Researcher: The target is a DUF302 domain-containing protein from Brachymonas.

Target sequence: MPLPSYALTVELQRPLSAALADVRQALEAEGLQILHVVELQEGLMPQAPAQQLLALWAPPLADAMQAEPQLGALLPLGAYVVAVAPNHTHVALQDPMLLAAQTRNREVHKACKTLYVSLRRVVDRLMLGPPITF

Starting minibinder: SPTRRERLRARADEIERFNIERLRRELRQWLRLEGAFTPEIERAIRAARTLDELLDIAEKYLAGVNPEDAEDIRQHYKRLQRVLERMRSA

In silico complex, binder last:
Amino acid sequence: MPLPSYALTVELQRPLSAALADVRQALEAEGLQILHVVELQEGLMPQAPAQQLLALWAPPLADAMQAEPQLGALLPLGAYVVAVAPNHTHVALQDPMLLAAQTRNREVHKACKTLYVSLRRVVDRLMLGPPITF
Amino acid sequence: SPTRRERLRARADEIERFNIERLRRELRQWLRLEGAFTPEIERAIRAARTLDELLDIAEKYLAGVNPEDAEDIRQHYKRLQRVLERMRSA
Repeated sequence: MPLPSYALTVELQRPLSAALADVRQALEAEGLQILHVVELQEGLMPQAPAQQLLALWAPPLADAMQAEPQLGALLPLGAYVVAVAPNHTHVALQDPMLLAAQTRNREVHKACKTLYVSLRRVVDRLMLGPPITF
Repeated sequence: SPTRRERLRARADEIERFNIERLRRELRQWLRLEGAFTPEIERAIRAARTLDELLDIAEKYLAGVNPEDAEDIRQHYKRLQRVLERMRSA
């Protein structure tokens, strides 16, 4: 139940493929792009679960990199989506406030806060689903 | 088996518990970034049991150092509370 210090997380009661579709849709709705899906080849992770590693981008990251170019070593933002059971998928989105914590640069702080607000909305979309009638 | 109303209430409780923990973390992160995080504030955050109590902490300790962030937190979690209220009232 406790949140890890480095990620925003959510548990989805659906299979990986459905969860990935929901994650892609939620990210897009909040202005994030998936730049790349990182595939772990079989030899790189023995006994790997069904999973995807995602490289995420959003416009505030350009502002952060322009203000502090060496932050590029910590980018792009990562996301991890993994099947923990047939109808249970774990989602972890890198918390951009960890980047903010590494510097006193106020432009980086502003960009990371903007991005954090967007990612918090992504988590809400995943937890609450689309607007619904009760 | 549980009714639709019982399921929605249970789901709303689950979402609320998750968001209480998220708001605790946000307050720690935001106050640390401002250099305003103290043992007194940590004790208050740990003792708070509800979203409203945590929002009071944001007003008391964050609003003075960063009113824009305090207002973002207030608006976000008040909106969430309205959604949870609707789920519980369905």

Modeller: Nothing here has been made or assayed, so all structures and effects on binding are predictions.

Researcher: What does F18S/E34Y/H76E do in the first round?

Modeller: It is predicted to weaken binding greatly. On binder helix 1, serine gives up Phe18's packing against target Leu3, Val123 and Met127, and Tyr34 reduces a salt bridge with target Lys113 to a hydrogen bond. On helix 4, His76 hydrogen-bonds to target Arg120 and Asp124; glutamate instead pairs with Arg121 but puts a negative charge beside Asp124. Any of these could contribute.

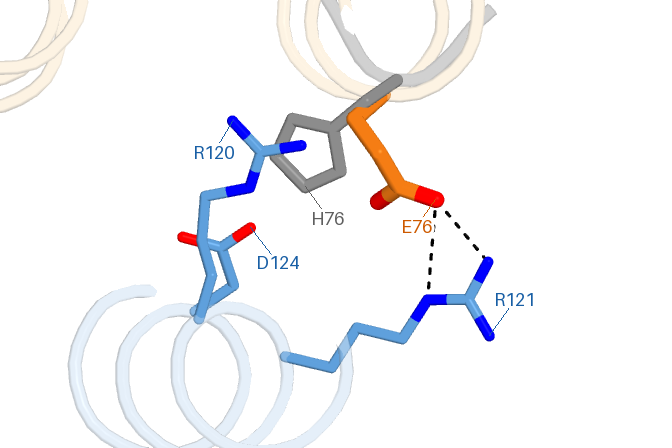
H76E beside target Arg120, Arg121 and Asp124, with the old side chain gray, the new one orange and target residues blue. Throughout, dashed lines are the polar contacts of just the one model drawn; the text goes by what most predictions agree on, which may be fewer bonds.

Researcher: How does E21A/W30F/V83I compare with the parent, our best design so far?

Modeller: It is predicted to be tolerated, with no real gain, so the starting design stays. Binder Glu21 only grazes target Leu3, leaving little to lose. On helix 1, Phe30 keeps tryptophan's packing against target Met97 and Tyr116, though not Lys113. On helix 4, Ile83 meets target Leu128 as valine does. Both swaps preserve hydrophobic character, which may explain the tolerance.

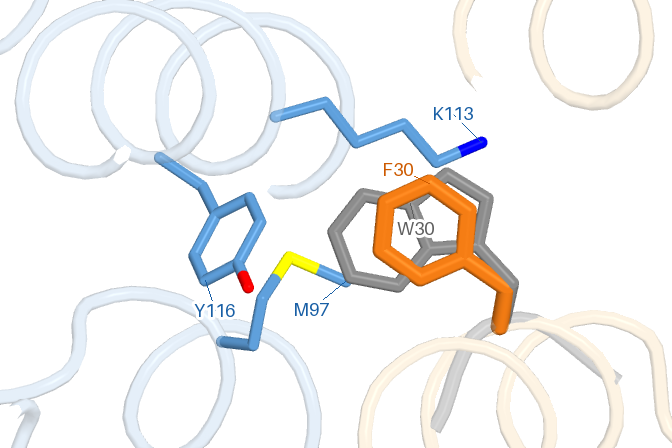
W30F with target Met97, Lys113 and Tyr116.

Researcher: And E21A/Q29E?

Modeller: That is computed to be about neutral, and is not kept. Binder Ala21 again has no lasting contact. Further along helix 1, Gln29 hydrogen-bonds to target Asp95, whereas glutamate sets like charges together, and binder Arg25 loses its salt bridge to that aspartate. The contacts don't explain why this costs so little.

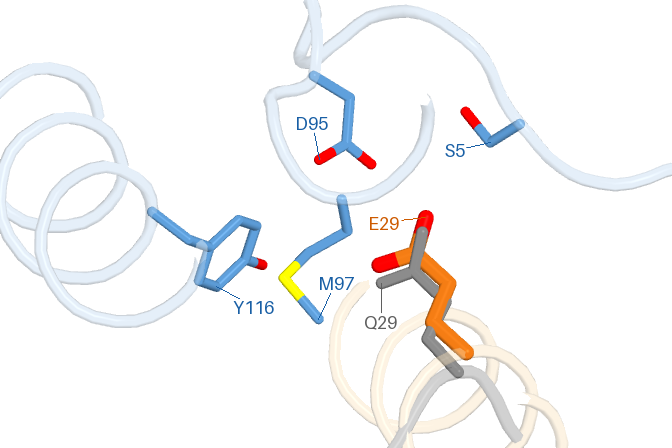
Q29E with target Ser5, Asp95, Met97 and Tyr116.

Researcher: What happens with L33A/D69E?

Modeller: The design is far less likely to bind, by the model. Leu33, on binder helix 1, rests against target Ala100 and His109, while the small alanine only brushes Met97. Asp69, on helix 4, forms a salt bridge with target Lys113, which the longer glutamate abandons. The binder shifts, and its Glu34 loses Lys113 too, suggesting that this patch helps hold it in position.

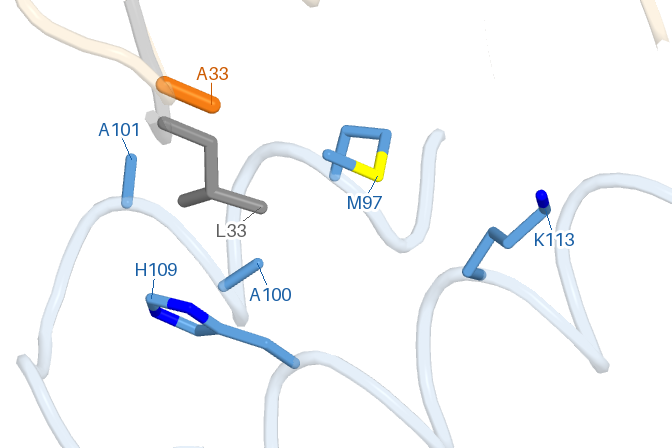
L33A with target Met97, Ala100, Ala101, His109 and Lys113.

Researcher: What about F18H/Q29E/D72E?

Modeller: This is computed to be favorable and becomes the parent. Binder His18 keeps phenylalanine's contact with target Met127 but drops Leu3 and Val123. Glu29 again sits near the like-charged target Asp95. On helix 4, Glu72 retains aspartate's salt bridge to target Arg120. Its extra reach may suit that pairing, but the contacts show no obvious source for the gain.

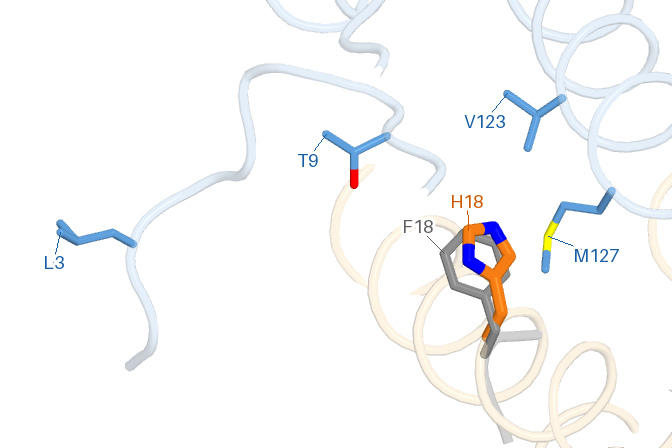
F18H with target Leu3, Thr9, Val123 and Met127.

Researcher: How does E26D/E34D fare?

Modeller: It is predicted to be severely damaging. Both helix 1 acids keep their partners: binder Asp26 still meets target Tyr116 and Arg120, and Asp34 still pairs with target Lys113. Binder Trp30 does lose its packing on Lys113, but that hardly explains so large a drop. Perhaps the shorter side chains strain to reach, and aspartate is also a poorer helix former than glutamate.

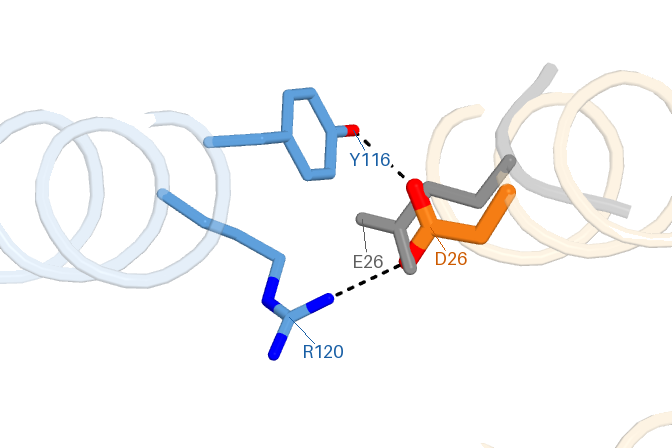
E26D with target Tyr116 and Arg120.

Researcher: What is the outcome for E29R/R32K/E34W?

Modeller: These helix 1 mutations are predicted to weaken binding. Binder Arg29 replaces the repulsion at target Asp95 with a salt bridge and hydrogen-bonds to the Ser5 backbone. Lys32 loses only a glancing contact with target Pro2 and Pro4. Trp34, however, leans on target Arg106 and gives up the Lys113 salt bridge, a loss that may outweigh the new pairing.

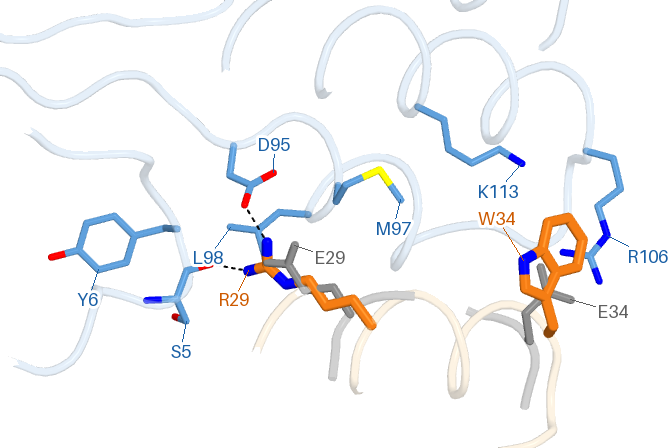
E29R and E34W with target Ser5, Asp95, Met97, Arg106 and Lys113 among the residues drawn.

Researcher: Where does N19L/W30F leave us?

Modeller: It is predicted to strengthen binding, and both mutations join the parent. On binder helix 1, Asn19 scarcely reaches target Asp124, whereas leucine packs against Met127, a good hydrophobic match. Phe30 covers target Met97, Lys113 and Tyr116, as tryptophan does. Binder His76 and Arg79 also gain contacts with the target's tail, at Phe134 and Thr133. Since W30F appears in an earlier neutral round, Leu19 is the likelier contributor, though it is never changed alone.

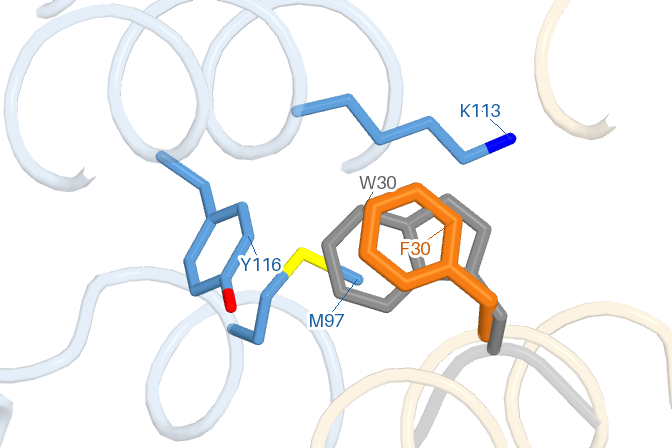
W30F among target Met97, Lys113 and Tyr116.

Researcher: What does the model make of I15E/D69A/V83L?

Modeller: The combination is computed to be strongly unfavorable. Ile15, on binder helix 1, lies against target Met127 and Leu128; glutamate keeps only Met127 and brings a charge to a hydrophobic patch. Ala69 forfeits both the packing and the salt bridge at target Lys113. Leu83 preserves valine's contact with Leu128, so the other two mutations seem the likelier causes.

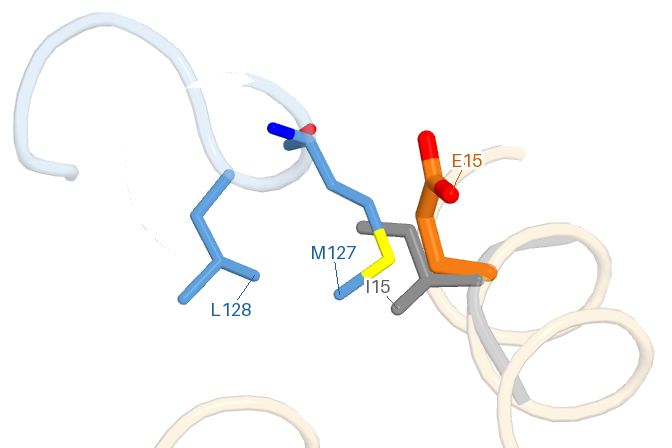
I15E with target Met127 and Leu128.

Researcher: And if the mutations are L33I/E34I?

Modeller: Binding is predicted to weaken sharply, and the model cannot place this binder reliably, so its new contacts are unknown. In the parent, Leu33 packs against target Ala100 and His109, and Glu34 pairs with target Lys113. Isoleucine cannot supply that charge, and its branch near the backbone may fit poorly where leucine sits.

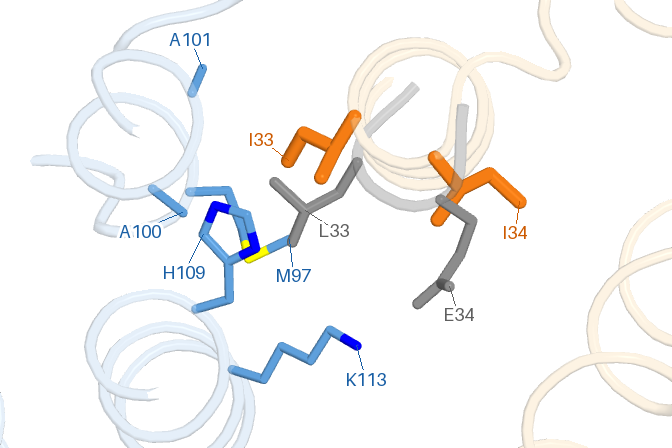
L33I and E34I laid onto the parent's pose, with target Met97, Ala100, Ala101, His109 and Lys113.

Researcher: How about R11I/D69N?

Modeller: This design is less likely to bind than the parent, by the model. Arg11, on binder helix 1, hydrogen-bonds to the backbone of target Met127, which isoleucine's side chain cannot do. Asn69 is about the size of aspartate but uncharged, and the salt bridge with target Lys113 fades to a light touch. Either loss could matter.

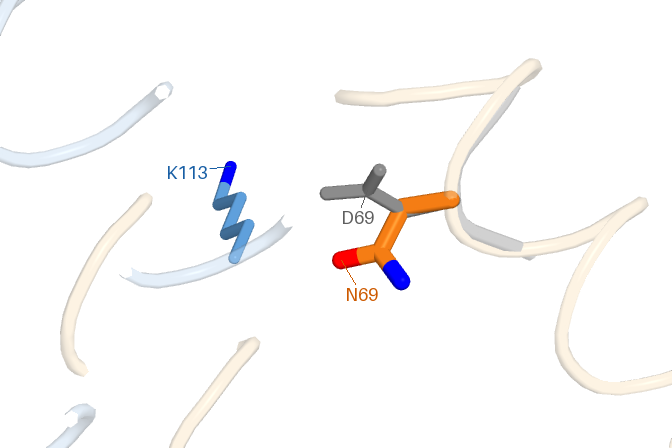
D69N with target Lys113.

Researcher: What comes of F30W/P39K/E72Y?

Modeller: It is computed to be unfavorable. Binder Trp30 meets the same target residues as phenylalanine, and Lys39, on helix 2, loses only proline's faint contact with target Met1. The clearer change is on helix 4, where Glu72 packs against target Val117 and pairs with Arg120, and tyrosine does neither. That suggests an acid suits this position.

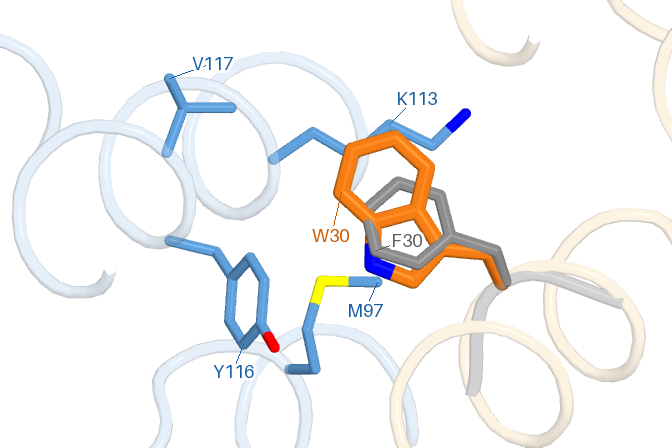
F30W with target Met97, Lys113, Tyr116 and Val117.

Researcher: What does H18F/E29Q do, restoring two starting residues?

Modeller: It is predicted to be tolerated, leaving binding about level, and the parent stays. Binder Phe18 adds target Leu3 to its Met127 contact, and Gln29 trades repulsion at target Asp95 for a hydrogen bond while still touching Met97. These tidier contacts bring no net gain. That hints that D72E drives the improvement in the round that introduces all three, although the parent has changed since.

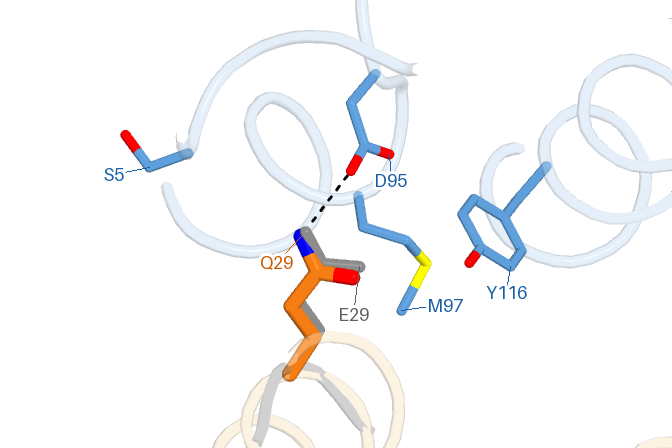
E29Q with target Ser5, Asp95, Met97 and Tyr116.

Researcher: What is the verdict on R22K/F30V/L80F?

Modeller: It is predicted to be very damaging. On binder helix 1, Lys22 keeps arginine's packing on target Arg120 and its salt bridge to Asp124. Val30, though, loses the ring's contacts with target Met97, Lys113 and Tyr116, probably because it is too short. On helix 4, Phe80 reaches beyond target Asp124 to Met127 and Leu128, but binder Ile15 loses Leu128, so crowding may also contribute.

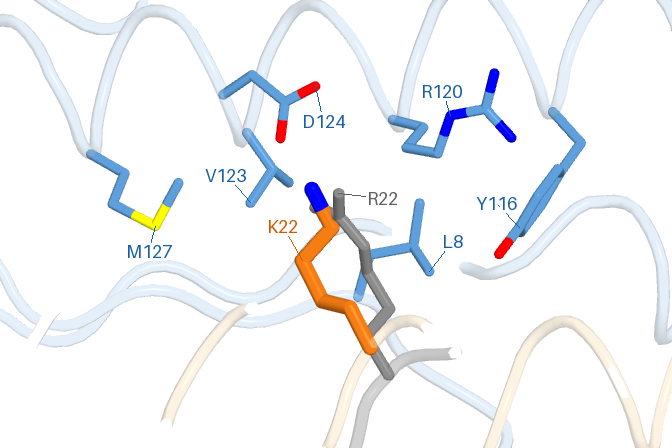
R22K with target Leu8, Tyr116, Arg120, Val123, Asp124 and Met127.

Researcher: And E26M/E29A/E42Q?

Modeller: Those together are predicted to weaken binding. Binder Met26 still packs against target Tyr116, but lacks the carboxylate that hydrogen-bonds to it and pairs with Arg120. Ala29 keeps target Met97 and removes the repulsion at Asp95, while Gln42, on helix 2, loses glutamate's contact with target Pro2. The missing polar bonds at position 26 are the most plausible cause.

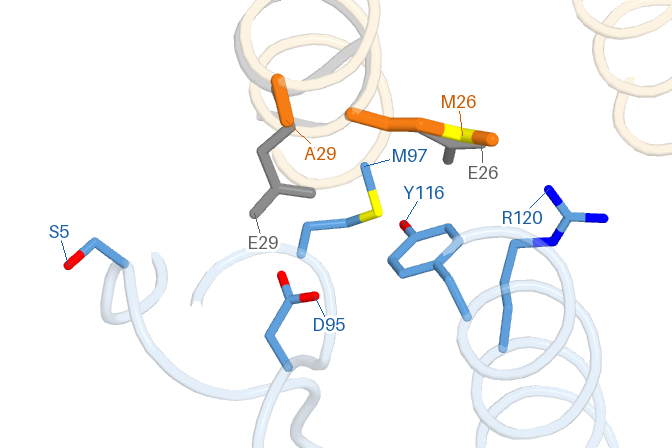
E26M and E29A with target Ser5, Asp95, Met97, Tyr116 and Arg120.

Researcher: How does E29L/D69L turn out?

Modeller: The pair is computed to be unfavorable. Binder Leu29 avoids the like charge of target Asp95, but makes only slight contact with Met97. Leu69 merely skims target Lys113 and Val117, and the salt bridge is gone. Hydrophobic bulk appears to be no substitute for aspartate here.

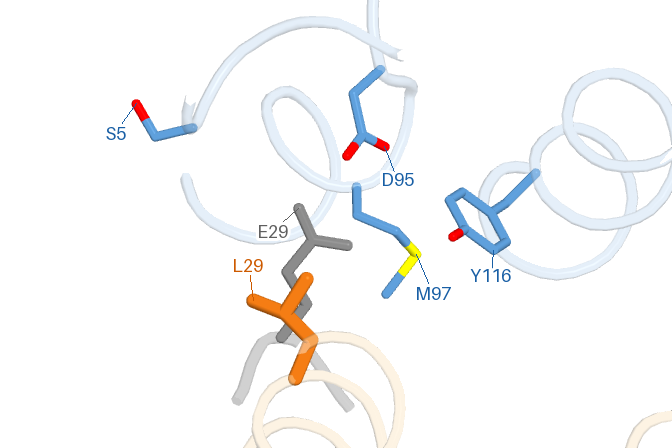
E29L with target Ser5, Asp95, Met97 and Tyr116.

Researcher: Which design is best overall?

Modeller: The parent carrying F18H/N19L/Q29E/W30F/D72E. It is far more likely to bind than the starting design, by the model, and its interface is predicted with confidence.

Its sequence is: SPTRRERLRARADEIERHLIERLRRELREFLRLEGAFTPEIERAIRAARTLDELLDIAEKYLAGVNPEDAEEIRQHYKRLQRVLERMRSA

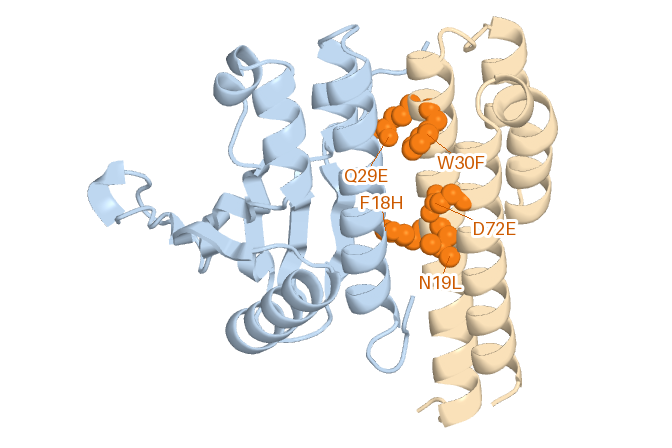
The whole final complex, with the target pale blue, the binder pale orange and side chains that differ from the start as orange spheres.

Researcher: So what does this target want from a binder?

Modeller: The predictions favor two hydrophobic patches with acids between them, presented by binder helices 1 and 4. Mutations always come in groups here, so each position's role is an inference.

At one end, binder Ile15, Leu19 and Val83 cover target Met127 and Leu128, helped by a ring at position 18 and Arg11's hydrogen bond to the target backbone. At the other, an aromatic residue at binder position 30 meets target Met97 and Tyr116, while Leu33 rests on Ala100 and His109.

Target Lys113 is best served by binder Glu34 and Asp69, and target Arg120 by binder Glu26 and Glu72. Binder Arg22 and His76 engage target Asp124. Position 29 is more forgiving, accepting glutamine or glutamate.

The predictions argue against shrinking the hydrophobic anchors, putting a charge at position 15, or removing the acids facing Lys113 and Arg120. Length appears to matter as well as charge: every round that alters Glu26, Glu34 or Asp69 is computed to be unfavorable, even when one acid simply replaces the other.